Mutating a minibinder against bacterial glucose-1-phosphate adenylyltransferase

Target sequence: MGADYYQTLDDMRQDLKNGIPRVGIGEGSVIRRAIIDKNARIGNGARLLNEAGTVEAESEDKSYYIRDGIIIVPKNAVIKDGTVI

Starting binder sequence: DNYYEDVIGIDYDEKKKIFTIEIYLDKKYKNFTRIVFKKIKKGNKEEVKIYGIEYPSKQAFKEAKKFLKKNFKILKKLHKDDKKLFKELEKKI

Predicted starting complex, target first:
Amino acid sequence: MGADYYQTLDDMRQDLKNGIPRVGIGEGSVIRRAIIDKNARIGNGARLLNEAGTVEAESEDKSYYIRDGIIIVPKNAVIKDGTVI
Amino acid sequence: DNYYEDVIGIDYDEKKKIFTIEIYLDKKYKNFTRIVFKKIKKGNKEEVKIYGIEYPSKQAFKEAKKFLKKNFKILKKLHKDDKKLFKELEKKI
């Protein structure tokens, strides 16, 4: 493991060492080309892949956006279990 | 098990005043690159410092920086109120 600065809190260093991410993503989810913002919750078995190749979009419930082909799950958004994008 | 490819995750621990950006490239790196920022109150102003940067390899970090640069405009728009944080990040990448 490489580091430029080493002032991370011990618990966060342990999480990184153990491969535990801090982003709230449910089990069995597949995510590609995405930005998942603060306090977003992604349910189990979600498939966030943008297979249609949509460049720009906004979901009706505003739980996600697509910008420049990148899926954005904004702050505090909830993506339900099994969601396909 | 989850699968992440070209994903940026953002977290904020309000209690610890720690903002985290995580970059997941693909399974071949096994872990993710993590950039940790600390928000520190100095008088009536807030200062932001990079608290730590950890990565599984030099190559993974190089690719993570590339992916951050590619998406920097989007990230800044999503976090307009965190200008100091993105100034510190921009110096690093």

All structures and all changes in binding described here came from computation, and none was checked by measurement.

The first variant carried N31K, in the binder's third strand, where Asn31 grazed the target's Leu16 and Gly19. Predicted affinity turned out about the same, so the starting design remained the incumbent. Lysine brushed the target's Leu16 and Lys17, probably too lightly for its charge to matter.

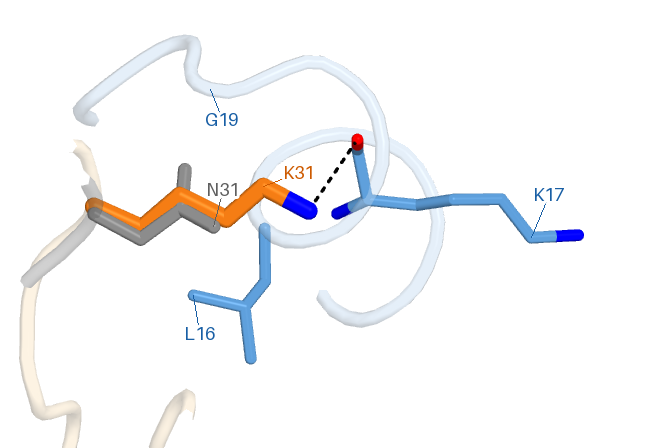
N31K near the target's Leu16, Lys17 and Gly19, with the old side chain in gray, the new one in orange and target residues in blue. The close-ups each come from a single predicted structure, whose polar contacts are dashed; some don't hold up in repeat predictions, and the text doesn't count them.

L78A shortened a leucine in the binder's first helix that lay against the target's Ile72 and made a backbone hydrogen bond to its Lys75. Modelled binding was impaired, and the mutation was dropped. Alanine still reached Ile72, but the hydrogen bond was gone, as was the contact of binder Ile10 with target Asp37. A methyl group may have been too small to keep the helix seated.

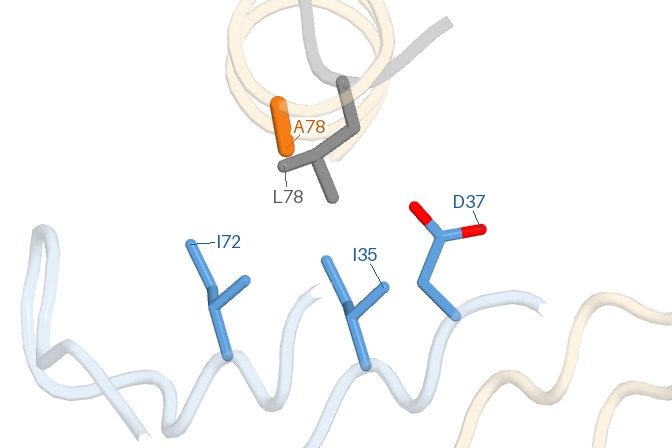
L78A with the target's Ile35, Asp37 and Ile72.

K92F replaced a lysine in the binder's second helix that formed a salt bridge with the target's Asp4. The change seemed to hurt predicted binding and was discarded. Phenylalanine found no lasting partner, the binder shifted, and its Asp11 lost a salt bridge to target Arg22. Removing the charge pair with Asp4 may have loosened an anchor.

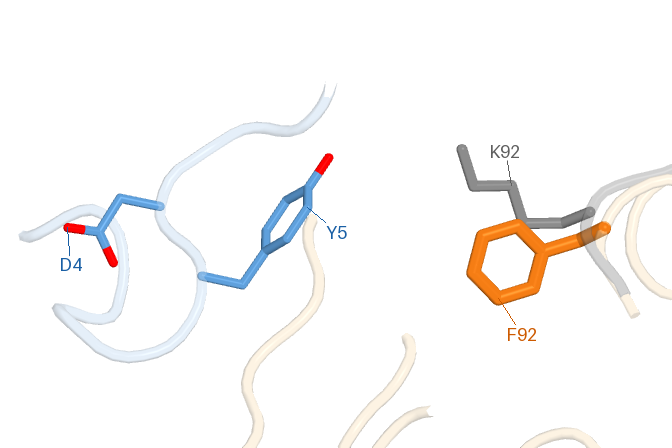
K92F with the target's Asp4 and Tyr5.

V7L enlarged a valine in the binder's first strand that rested on the target's Ile31 and Ile36. The prediction was a worse binder, and valine stayed. Leucine met target Ala34 and Ile36 but left Ile31, while binder Glu22 and Phe32 came away from target Pro21. The compact, beta-branched valine probably suited both the strand and the available space better.

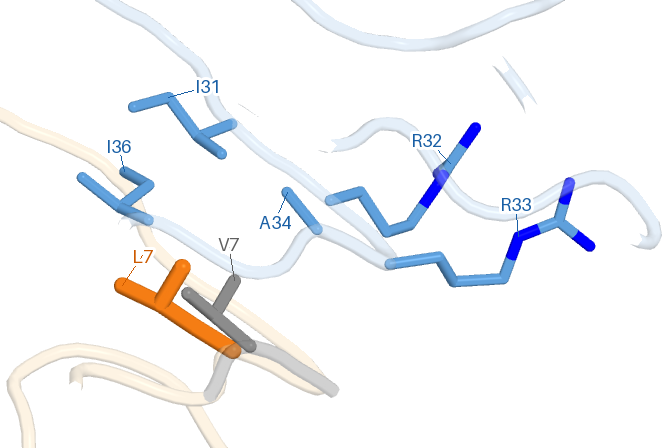
V7L with the target's Ile31, Arg32, Arg33, Ala34 and Ile36.

Next assessed was Y24D, in the binder's second strand, where Tyr24 leaned on the target's Pro21. Its computed binding was weaker than the incumbent's, and it was set aside. Aspartate made no persistent contact, the pose moved, and the bridge from binder Asp11 to target Arg22 broke. A short, charged side chain was presumably a poor substitute for an aromatic face against proline.

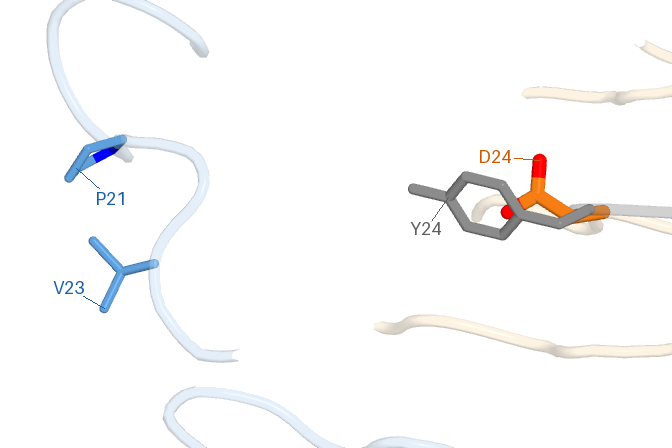
Y24D with the target's Pro21 and Val23.

Y29K changed a binder loop tyrosine that had no stable contact with the target. The predicted effect was an improvement, and this variant became the incumbent. Lysine did not engage the target either, but the binder settled differently. Its Asp1 gained backbone hydrogen bonds to target Glu27 and Gly28, while its Asn2 gave up those to Gly28 and Ser29. The benefit was apparently indirect, and the contacts did not reveal its cause.

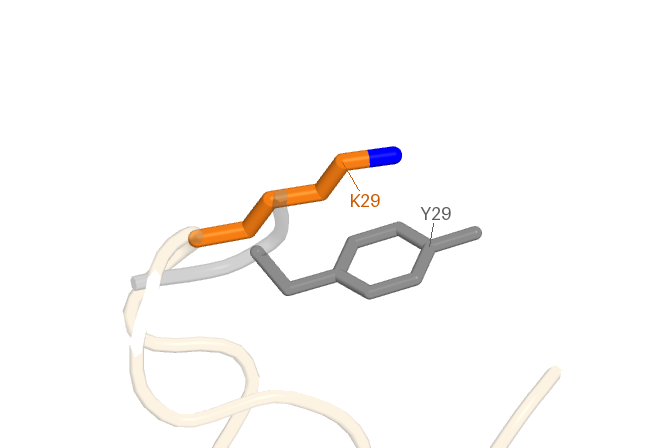
Y29K, with no target residue near enough to be drawn.

On this new background, L75E put an acid in the binder's first helix, where Leu75 sat against the target's Ile35. Predicted affinity turned out far lower, and leucine was retained. Glutamate still lay on Ile35, but the neighboring binder Ile74 lost its hold on that residue. The likely cost was burying a charge against a nonpolar side chain, which a new salt bridge from binder Asp82 to target Lys38 did not offset.

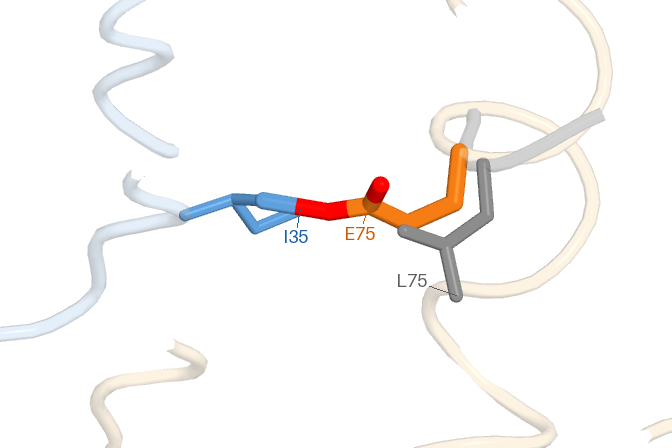
L75E with the target's Ile35.

N71R altered the same helix at Asn71, which only skimmed the target's Ile70. Modelled binding was preserved, with no gain to displace the incumbent. Arginine lay along Ile70 but brought its positive charge near target Arg33, and binder Ile74 lost contact with target Arg67 and Ile72. The gains and losses may have cancelled.

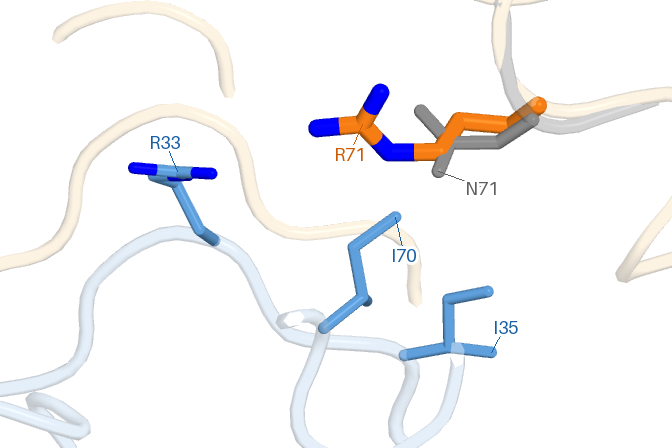
N71R with the target's Arg33, Ile35 and Ile70.

E22Q neutralized a glutamate in the binder's second strand that touched the target's Arg22 and hydrogen-bonded to its backbone. The change seemed to do little to predicted binding and was not adopted. Glutamine bonded to the backbone of target Pro21 instead, suggesting that a neutral polar group could serve about as well as the acid.

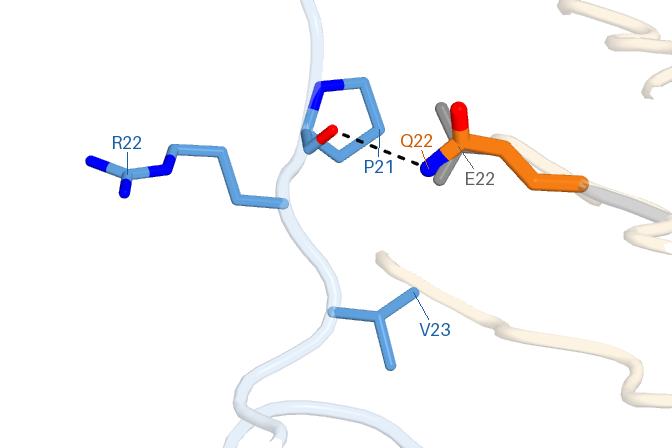
E22Q with the target's Pro21, Arg22 and Val23, the old binder overlaid on the new pose.

K30G removed a side chain from the binder's third strand that made only glancing contact with the target's Lys17. The prediction was essentially no change in binding, and the incumbent stood. Glycine had no regular partner on the target, so the lysine had probably contributed little.

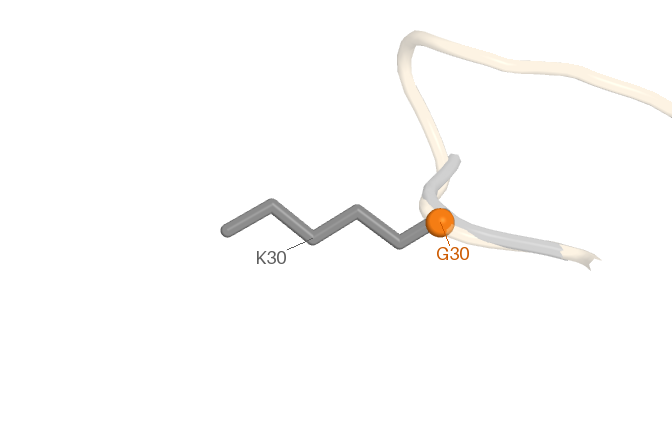
K30G, with the old binder overlaid on the new pose and no target residue close enough to draw.

G9F was assessed in the binder's first strand, where Gly9 just reached the target's Val23 and Ile36. Its computed binding was stronger than the incumbent's, and it was carried forward together with Y29K. The new ring nestled against target Arg22, Ile25 and Ile36, although binder Val7 lost touch with Ile36. Phenylalanine probably covered nonpolar surface that glycine had left open, and it was also a more natural strand residue.

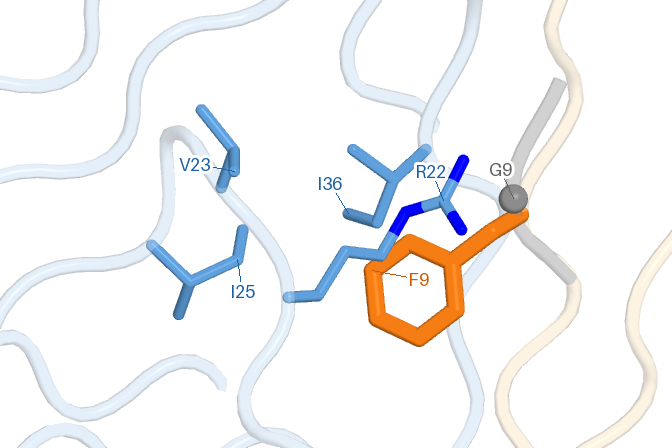
G9F with the target's Arg22, Val23, Ile25 and Ile36.

I50K placed a charge in the binder's fourth strand, at an isoleucine with no sustained target contact. The effect on predicted binding was a reduction, so it was not kept. Lysine came only marginally within reach of target Asp4, while binder Ile10 lost target Asp37 and binder Leu78 lost its hydrogen bond to target Lys75. Isoleucine may have supported the binder's own fold, though the contacts could not establish that.

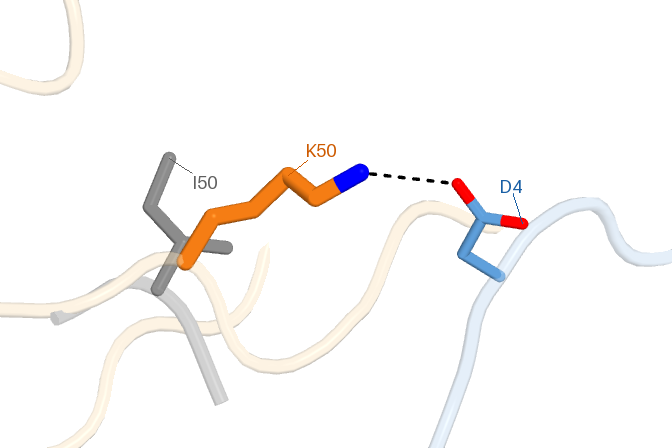
I50K with the target's Asp4.

F32Y added a hydroxyl to a ring in the binder's third strand that rested against the target's Leu16. Predicted affinity turned out roughly unchanged, and the incumbent was kept. Tyrosine held no consistent contact, while binder Asn2 picked up target Ile25. The ring's contact with Leu16 was perhaps a minor one.

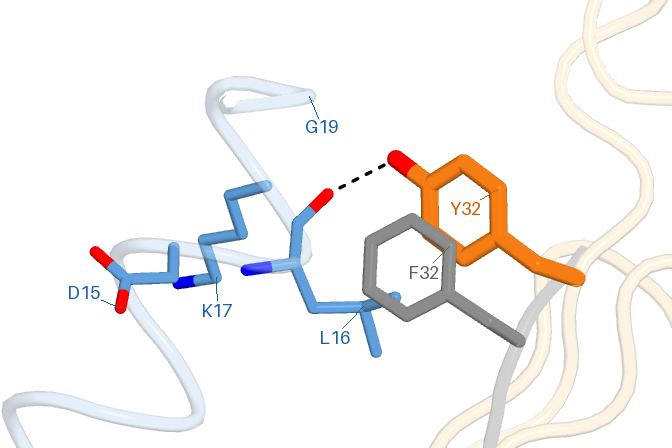
F32Y with the target's Asp15, Leu16, Lys17 and Gly19.

N71L returned to the binder's helical Asn71, now lightly touching the target's Ile35 and Ile70. Modelled binding was preserved, and asparagine stayed. Leucine fitted against both isoleucines, but binder Ile8 lost target Ile35 and binder His79 no longer lay against target Asp37. As with arginine, closer packing here seemed to be paid for elsewhere.

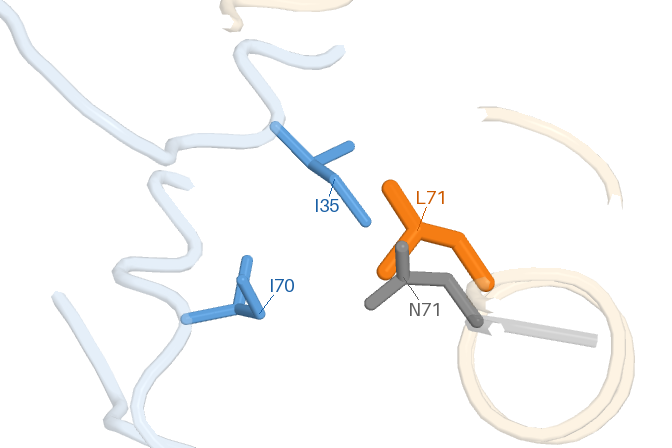
N71L with the target's Ile35 and Ile70.

I53V trimmed an isoleucine in the binder's fourth strand that had faint contact with the target's Tyr6. The change seemed to make no real difference to predicted binding and was not taken up. Valine fell out of reach of the target, but it kept the beta-branched shape and probably gave up little.

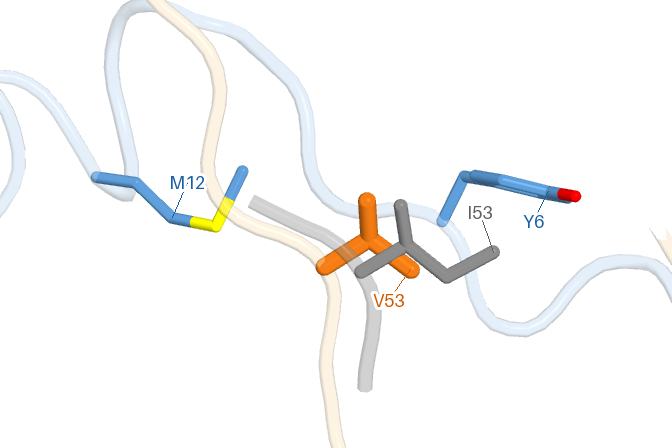
I53V with the target's Tyr6 and Met12, the old binder overlaid on the new pose.

L78Q revisited the binder's Leu78, still against the target's Ile72 and hydrogen-bonded through the backbone to its Lys75. The prediction was no appreciable change in binding, leaving the incumbent in place. Glutamine kept Ile72 and lost the hydrogen bond, as alanine had, so that bond alone was unlikely to explain alanine's result. The longer side chain may have filled the space better, or new salt bridges from binder Asp11 and Arg34 to target Arg22 and Asp15, respectively, may have compensated. The two mutations were also made on different backgrounds.

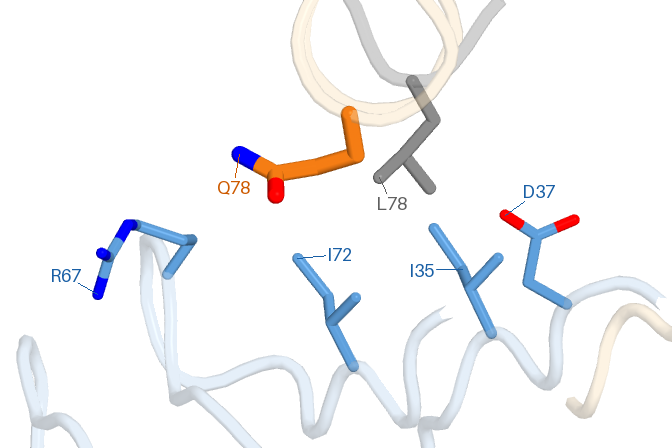
L78Q with the target's Ile35, Asp37, Arg67 and Ile72.

The best design overall carried Y29K and G9F. It was predicted to bind far better than the starting design, with a confidently modelled interface.

Final binder sequence: DNYYEDVIFIDYDEKKKIFTIEIYLDKKKKNFTRIVFKKIKKGNKEEVKIYGIEYPSKQAFKEAKKFLKKNFKILKKLHKDDKKLFKELEKKI

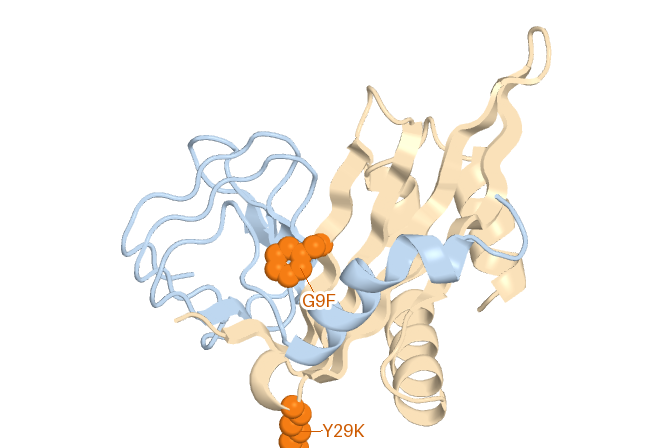
The whole final complex, with the target in pale blue, the binder in pale orange and the side chains that differ from the start as orange spheres.

The predictions favored a binder whose first strand paired with the target from Ser29 to Lys38, through backbone hydrogen bonds from Tyr3, Glu5, Asp6, Ile8 and Ile10. Along that strand they favored a compact valine over leucine at position 7, and a large nonpolar ring at position 9 against target Arg22, Ile25 and Ile36. Binder Glu5 supplied an acid for target Arg32. The first helix covered target Ile35 and Ile72 with Ile74, Leu75 and Leu78, while its adjoining His79 hydrogen-bonded to target Asp37. Position 75 did far better with leucine than with an acid, and position 78 appeared to need some length but tolerated a polar tip.

The models also disfavored lysine at binder position 50, aspartate for Tyr24 and phenylalanine for Lys92, although the last two were tested only in the starting pose and neither residue held the target in the final one. Lysine was preferred to tyrosine at position 29 without a direct contact. The mutations tried at positions 22, 30, 31, 32, 53 and 71 made little predicted difference. The clearest lesson from the predictions was to keep the strand pairing, cover the exposed isoleucines with well-fitting nonpolar side chains, and avoid pressing a charge against target Ile35.